# Mutating a minibinder against a Paenibacillus YozE family protein

The starting design is a helical minibinder of 94 residues that rests its third and fifth helices against a YozE family protein from Paenibacillus.

Target sequence: MNRYSRSLVVDGVEIPWTFKIWLSNFKKAELPIGSLAVDILRDKNFPDNDSFNEIFEYLQSQTNDPDILETFKLVWNFYQAST

Starting binder sequence: SEERLRRKEEELEELLEEAEEPMRSLIRTELALIRAAREERRNEYILEAMVALFPDNPEAREVAKRVFERYAEEGGGPDEAAARAIRIVEREFQ

Here is the predicted structure of the unmutated complex.
């Protein structure tokens, strides 16, 4: 099963393009998206895949803050629109 | 503050569970006002977050903003408007 929506080419090798990789491009942003990116990059246990359900379930296990969960849903919508 | 509005909405929803008329009608009126204010703030938040995707391209930010504003009051609301704006900008600015 293909778990990735697109890929990168690095040194002639095609590698998976994931939500985490896409989000890392915004770690310098001062807005909520940048804060989310920084937190995710610091989290060694954050899922390294492209599954909305796996990532959302992980976030629910880590926080009860509805603002974080809503921010993730919003950013995922942006990610899907960009890919 | 968004947190203050959310807390007020939650408080009023709790009061509504036990309230009787005429208090229920008053609570529903206040809830409608708070929900409208939260919807407006959410639209502004989504717009601001969306344009942050294009930090180095002022033209892309302006196009995204115009598309978002045009479609924010249609169909699926601000979430769909943002998705449409992003798709248009990605197509136009590769």
């Amino acid at each position: 099963m293909n778990r990735y929506s697109r890929s990168l080419v690095v040194d002639g090798v095609e590698i998976p393009w994931t939500f985490k990789i896409w989000l890392s491009n915004f770690k310098k942003a001062e807005l909520p998206i940048g804060s989310l990116a920084v937190d995710i990059l610091r989290d060694k246990n954050f899922p390294d895949n492209d599954s909305f359900n796996e990532i959302f379930e992980y976030l629910q296990s880590q926080t009860n803050d509805p603002d974080i969960l809503e921010t993730f849903k919003l950013v995922w919508n942006f990610y899907q629109a960009s890919t | 503050s968004e947190e203050r509005l959310r807390r007020k909405e939650e408080e009023l929803e709790e009061l509504l569970e036990e309230a009787e008329e005429p208090m229920r009608s008053l609570i529903r009126t206040e809830l409608a006002l708070i929900r409208a204010a939260r919807e407006e703030r959410r639209n502004e938040y989504i717009l601001e977050a969306m344009v942050a995707l294009f930090p180095d391209n002022p033209e892309a930010r302006e196009v995204a903003k115009r598309v978002f504003e045009r479609y924010a009051e249609e169909g699926g609301g601000p979430d769909e408007a943002a998705a449409r704006a992003i798709r248009i900008v990605e197509r136009e600015f590769q």

On binder helix 3, A49, M50 and L53 gather around target F78, and L53 also reaches target W22 and F26. Binder Y45 and I46 lie against target L74, with Y45 also touching target P32 and hydrogen bonding to T71. From helix 5, binder I86 covers target F78, A81 and S82.

All structures and outcomes here come from computation, with no affinity measured. Each variant is made from, and compared with, the current lead, which is initially the starting design.

## 1. A52G

What happens when A52G removes a methyl group from helix 3?

The variant scores below the starting design. Binder A52 rests against target L31, and with glycine the complex has no reliable placement. Both the lost contact and glycine's tendency to loosen helices may contribute.

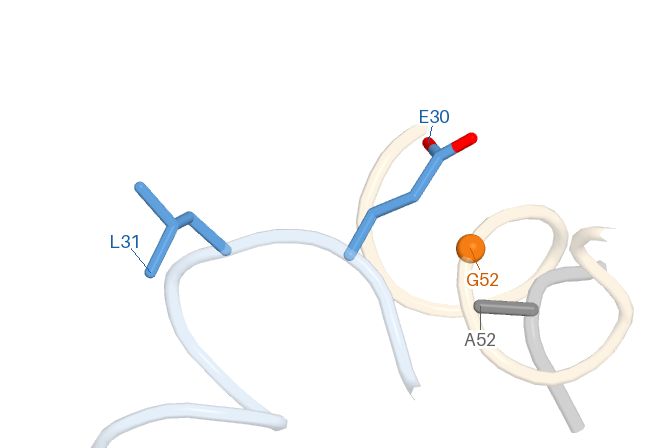
A52G near target E30 and L31, with the old side chain in gray, the new one in orange and target residues in blue. Throughout, dashed lines are the polar contacts of just the one model drawn; a bond that most other predictions lack is treated as absent in the text.

## 2. A49W/D79Y

How does the binder take to two aromatic side chains, A49W in helix 3 and D79Y in helix 5?

It is predicted to bind more weakly. Originally, binder A49 touches target F78 and binder D79 makes a backbone hydrogen bond with target N77. The variant cannot be placed with confidence. Crowding is plausible, but either mutation could be responsible.

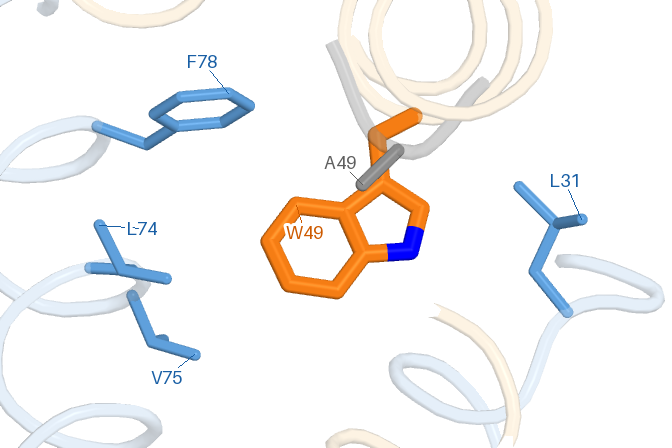
A49W among target L31, L74, V75 and F78.

## 3. M50V

What does M50V, a shorter, branched side chain in helix 3, do?

It is expected to reduce affinity. Binder M50 lies against target F78, whereas the valine variant finds no convincing fit. Valine may lack the reach and flexibility to meet that ring.

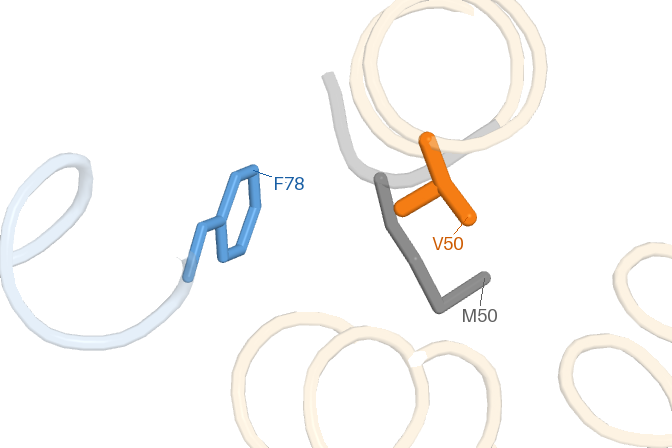
M50V beside target F78.

## 4. A49I

How does A49I, an aliphatic enlargement in helix 3, fare?

It scores far above the starting design and becomes the current lead. Like alanine, isoleucine contacts target F78, probably offering the ring more nonpolar surface.

The binder also shifts. Its K8, in helix 1, gains salt bridges with target D65 and D67, while its Y45 loses the hydrogen bond to target T71, and both Y45 and I46 leave target L74. The benefit may therefore come from the new seating as much as from local packing.

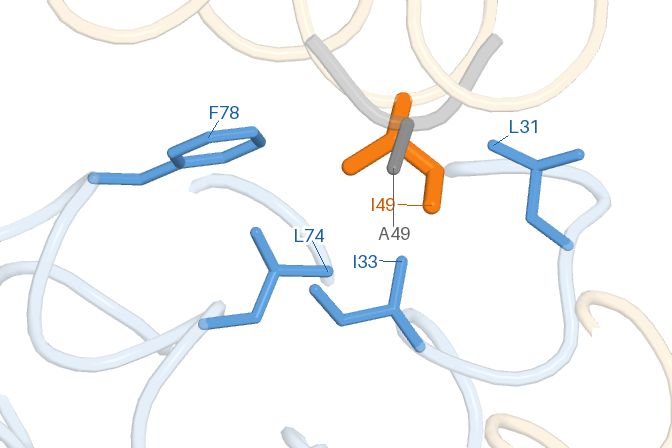
A49I with target L31, I33, L74 and F78.

## 5. E48V

What follows when E48V makes a charged position in helix 3 nonpolar?

The modelled interaction gets much weaker. In the current lead, binder E48 leans on target L31; with valine, the arrangement of the complex is uncertain. Glutamate can touch a leucine with its methylene groups while keeping its charge in water, which short valine presumably cannot imitate.

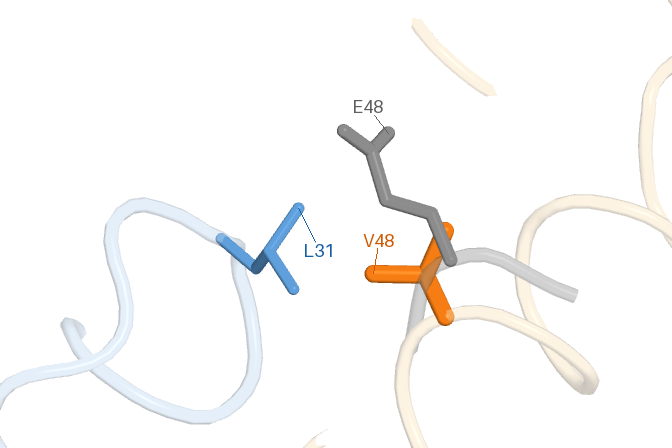
E48V next to target L31.

## 6. R28K/L53E

What is the effect of R28K in helix 2 together with L53E in helix 3?

The pair scores far below the current lead and yields no dependable pose. Beforehand, binder R28 only grazes target P32, while binder L53 nestles against target W22 and F26. A carboxylate beside those aromatic rings seems the likelier problem, although the mutations are not tested separately.

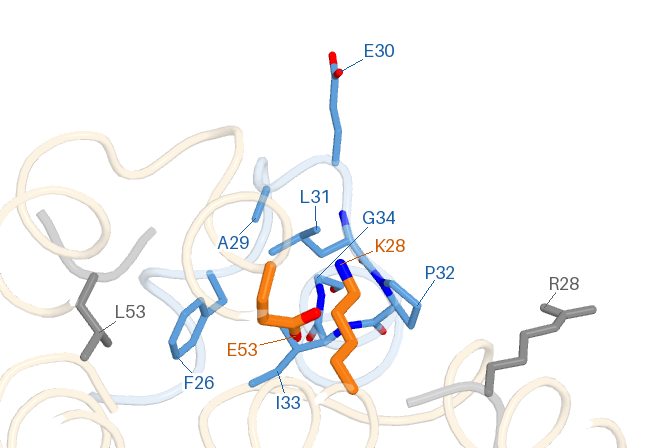
R28K/L53E laid onto the earlier design's pose, with target residues including F26, L31 and P32.

## 7. Y45L/I49V

Where does trimming two helix 3 side chains, Y45L/I49V, leave the design?

It is predicted to bind much more weakly, and its position on the target becomes unclear. Binder Y45 has only glancing contact with target L31 and P32 in the current lead, while binder I49 meets target F78. Valine may give up some of isoleucine's packing, but losing the tyrosine could matter too.

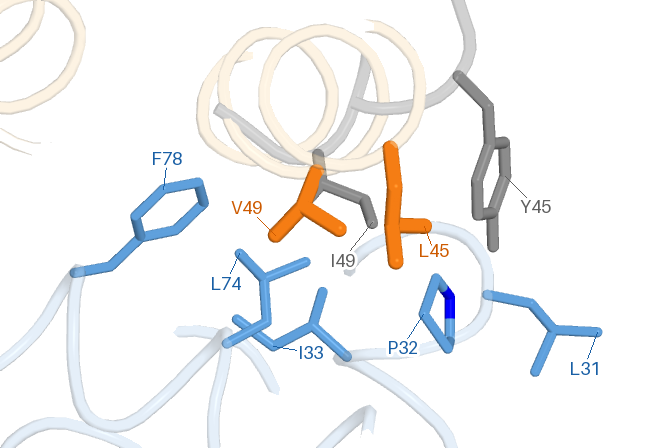
Y45L/I49V with target L31, P32, I33, L74 and F78.

## 8. E30Y

How does E30Y, an acid exchanged for an aromatic in helix 2, compare?

It is expected to reduce affinity sharply. Binder E30 sits near the like charge of target D67, but it also packs against D67 and T71 and hydrogen bonds to T71. Tyrosine gives no trustworthy pose, suggesting that glutamate's fit and hydrogen bond outweigh any repulsion.

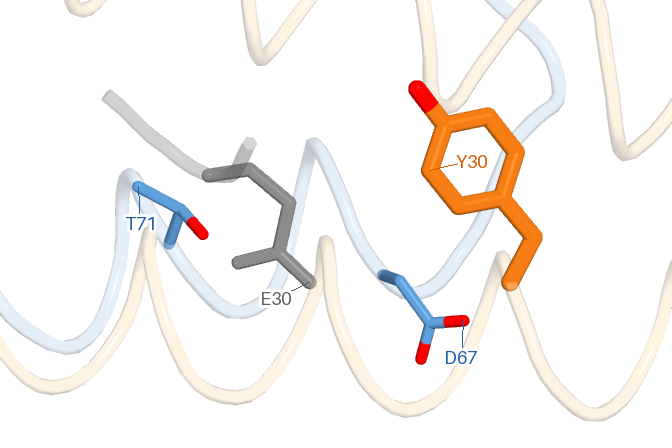
E30Y overlaid on the earlier pose, beside target D67 and T71.

## 9. M23T

What comes of M23T, near the start of helix 2?

The variant scores far below the current lead. Binder M23 lies along target Q62 and T63, and no clear binding arrangement emerges with threonine. The shorter, beta-branched residue may fail to span the gap, and it is also less suited to a helix.

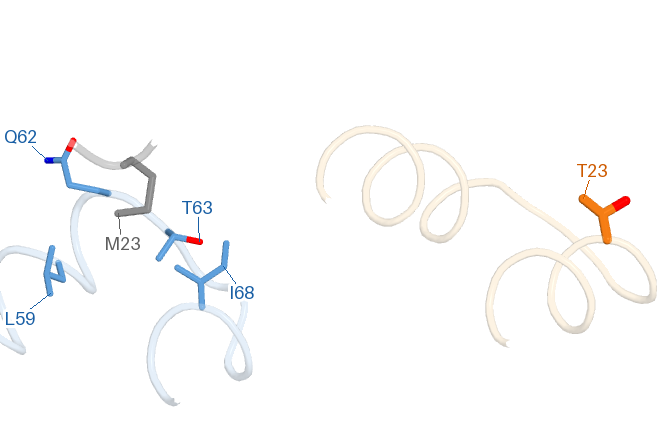
M23T on the earlier pose, with target L59, Q62, T63 and I68.

## 10. E48M/A82Y

What do E48M in helix 3 and A82Y in helix 5 do together?

They make the modelled interaction much weaker. Binder E48 contacts target L31 and binder A82 contacts target F78, but the variant cannot be reliably positioned. Tyrosine may be too large for alanine's space, though the loss of glutamate, also costly in E48V, could contribute.

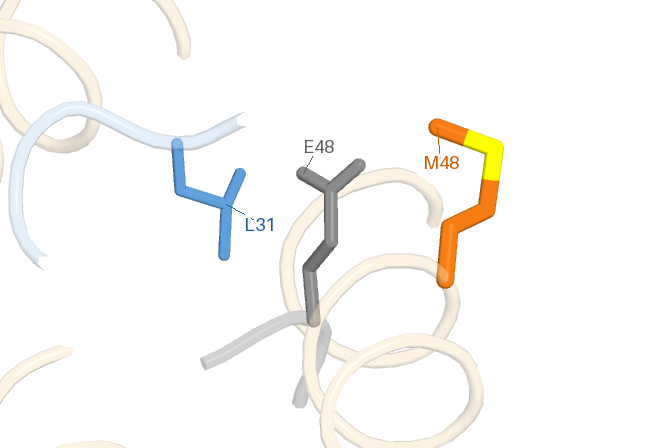
E48M superimposed on the earlier pose, near target L31.

## 11. S25W

How does the design respond to S25W, a large ring in helix 2?

It is predicted to bind far more weakly. Binder S25 touches target S35 and L36 and hydrogen bonds to D39. Tryptophan keeps contact with target L36 and reaches F19, L23 and I40, but the hydrogen bond disappears. Binder P22 also loses target D39 while gaining Y58, and binder L26 loses target L36. The new hydrophobic contacts apparently do not repay the missing polar bond and disturbed neighbours.

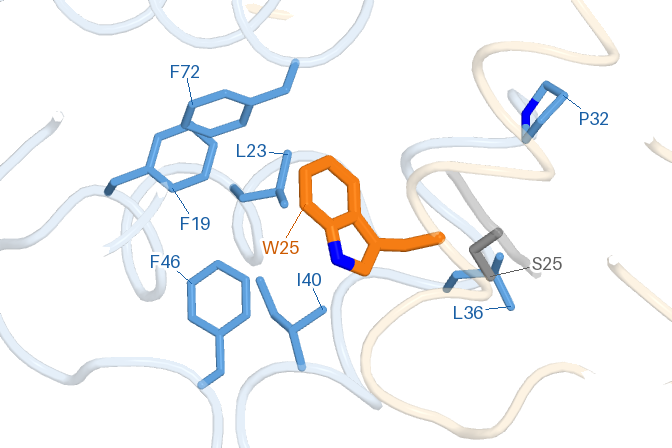
S25W among target residues including F19, L23, L36 and I40.

## 12. S25N/A83M

What results from S25N in helix 2 combined with A83M in helix 5?

The pair is expected to enhance affinity, and both mutations join A49I in the current lead. Binder N25 keeps serine's contacts, including the hydrogen bond to target D39, and now packs against D39 as well. Binder M83 settles onto target N77, F78 and A81, which alanine only brushes.

Elsewhere, binder R28 closes on target P32, binder P22 loses target I40 and D43, and binder L26 loses target L59. Both mutations plausibly fill spare room, and neither can be credited alone.

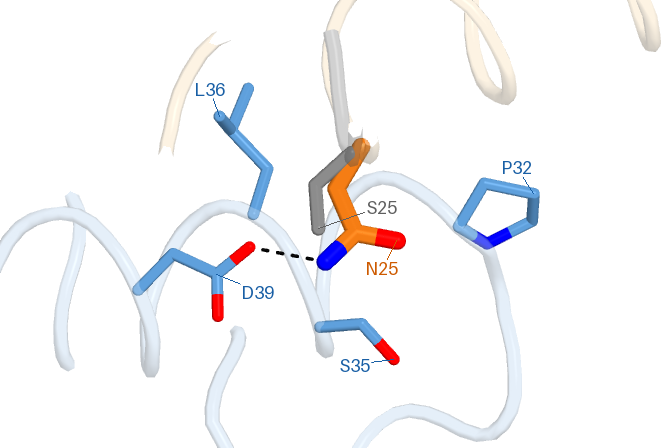
S25N with target P32, S35, L36 and D39.

## 13. L33S

What if L33S puts a small polar residue into helix 2?

The variant scores far below the current lead, with no well-defined pose. Binder L33 only skims target T71 and L74, so its contacts do not explain so large a loss. Leucine may instead support the binder's own fold.

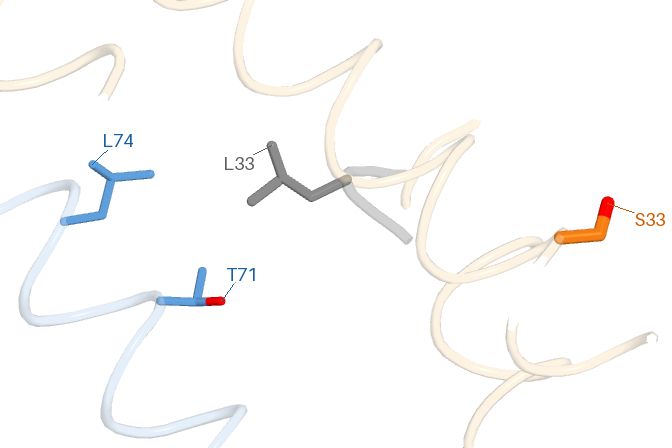
L33S placed on the earlier pose, near target T71 and L74.

## 14. E21M

How does E21M, in the loop before helix 2, affect the design?

The variant is predicted to bind more tightly and becomes the current lead. Binder E21 presses against target D39, bringing negative charges together. Methionine keeps that contact and adds target R42, while binder P22 regains target I40. Relief of repulsion, along with the extra packing, is the likely reason.

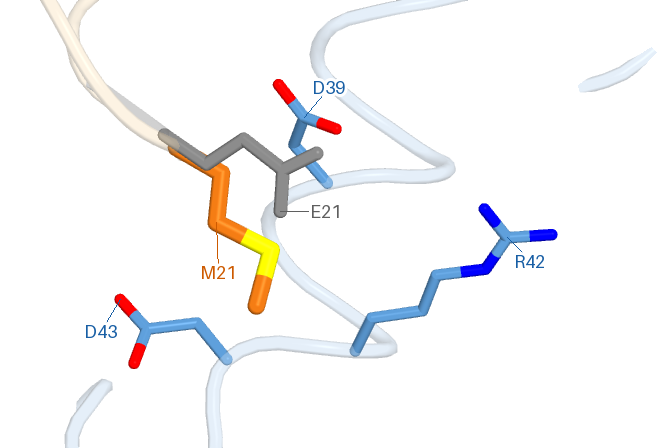
E21M beside target D39, R42 and D43.

## 15. D79I

What does D79I, an acid replaced by a hydrophobic residue in helix 5, bring?

It scores about level with the current lead and is not carried forward. Aspartate and isoleucine both rest on target L74, which suggests that this contact depends little on charge.

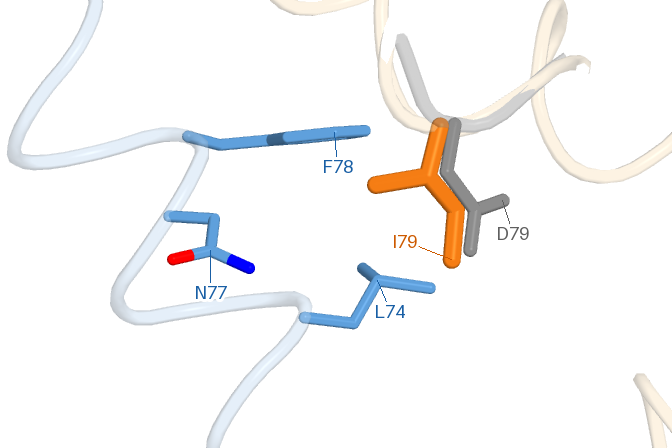
D79I with target L74, N77 and F78.

## 16. R28E

How does the charge reversal R28E in helix 2 turn out?

The modelled interaction becomes far weaker. Binder R28 lies against target P32, and the glutamate variant has no secure placement. That contact alone does not explain a charge preference, but glutamate has less reach and may upset the charge balance of an already acidic binder.

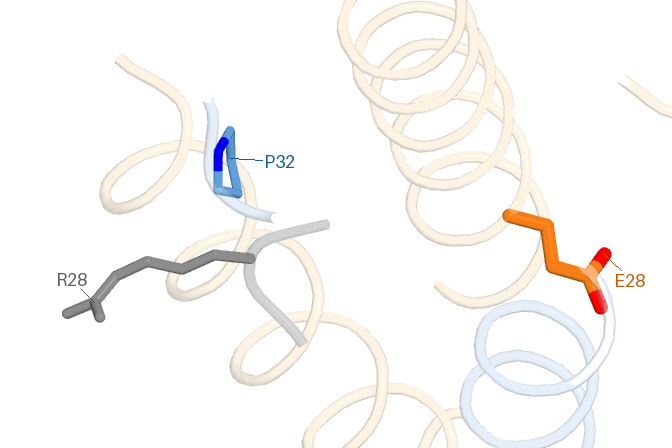
R28E mapped onto the earlier pose, next to target P32.

## 17. K8L/F54L

What happens with K8L in helix 1 and F54L in the loop after helix 3?

Predicted affinity falls steeply, and the binder's placement becomes doubtful. Leucine cannot form the salt bridges that binder K8 makes with target D65 and D67, which is a likely cost. Binder F54 has no consistent contact with the target, but changing it could disturb the binder's internal packing.

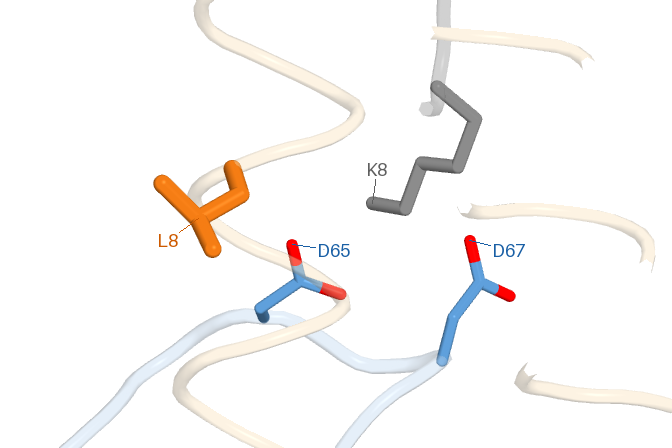
K8L set on the earlier pose, with target D65 and D67.

## 18. Y45L/E90P

How does Y45L in helix 3 fare alongside E90P in helix 5?

The variant scores far below the current lead. Binder Y45 lightly touches target L31 and P32, and binder E90 meets target S82; neither replacement holds a steady contact. Binder R28, E48 and A52 also lose target P32, L31 and F26, respectively, although binder N25 and L53 gain packing on target D39 and F78. Proline may distort helix 5, but Y45L is never tested alone and may share the cost.

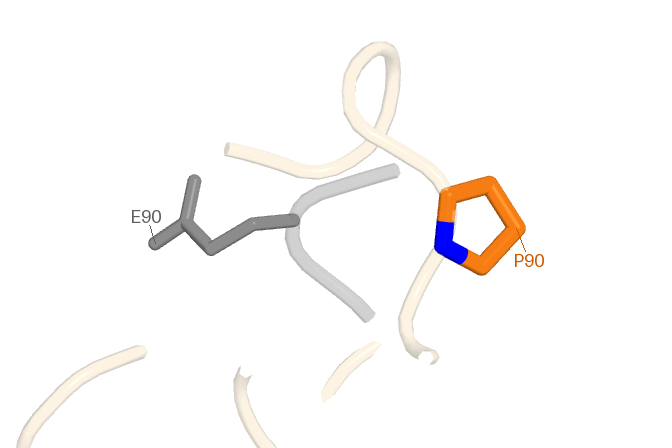
E90P with the old binder laid onto the new pose, and no target residue close enough to be drawn.

## 19. T29I

What does T29I, a hydroxyl traded for more hydrocarbon in helix 2, do?

It is expected to reduce affinity greatly. Binder T29 contacts target T71, and isoleucine adds target P32, I33 and L36. Binder L26 and L53 gain target L59 and F78, respectively, but binder P22 loses target D39 and I40, and binder A52 loses target F26. The contacts do not clearly explain the size of the drop, though the added bulk may unseat other parts of the interface.

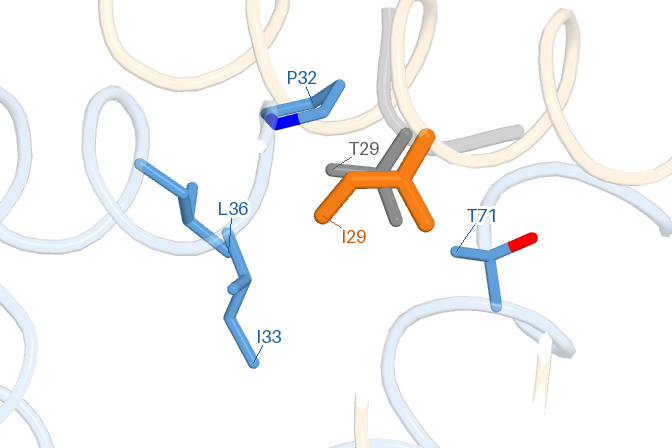
T29I among target P32, I33, L36 and T71.

## The final design

The best design overall carries E21M/S25N/A49I/A83M. It scores far above the starting design, and its interface is predicted with confidence.

Final binder sequence: SEERLRRKEEELEELLEEAEMPMRNLIRTELALIRAAREERRNEYILEIMVALFPDNPEAREVAKRVFERYAEEGGGPDEAAMRAIRIVEREFQ

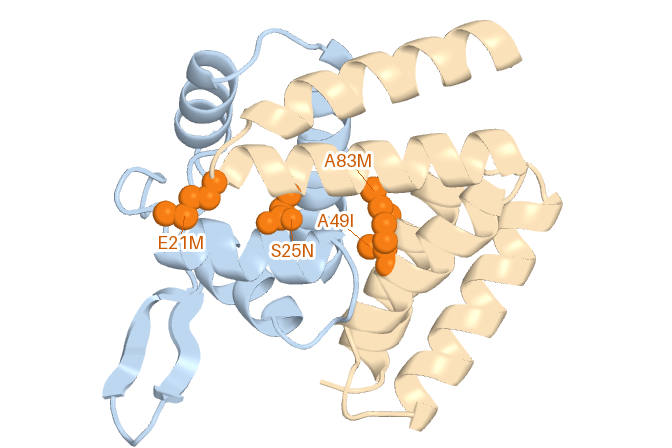
The whole final complex, with the target in pale blue, the binder in pale orange and side chains that differ from the start as orange spheres.

## What does this target want from a binder?

The predictions favor nonpolar cover for the target's aromatic residues. Binder I49, A82, M83 and I86 surround target F78, with isoleucine at 49 giving the clearest single gain. Binder A52 and L53 cover target F26, and L53 also meets target W22.

Around the target's acidic residues, they favor complementary charges and hydrogen bonds. Binder K8 pairs with target D65 and D67, while target D39 receives a salt bridge from binder R24, a hydrogen bond from a compact polar residue at 25 and neutral packing from methionine at 21. Along helix 2, binder M23 supplies reach, and binder L26 packs among target L36, I68, T71 and F72. Acids need individual judgment: the predictions favor replacing binder E21 but keeping E30 and E48, and treat aspartate and isoleucine at 79 alike.

They disfavor shrinking binder M23, L33, M50 or A52, reversing the charge at 28, and placing tryptophan at 25 or isoleucine at 29, even though those two touch more of the target. Aromatics at 49 or 82, a charge at 53, leucine at 8 and proline at 90 also look unfavorable, though that evidence comes only from paired mutations.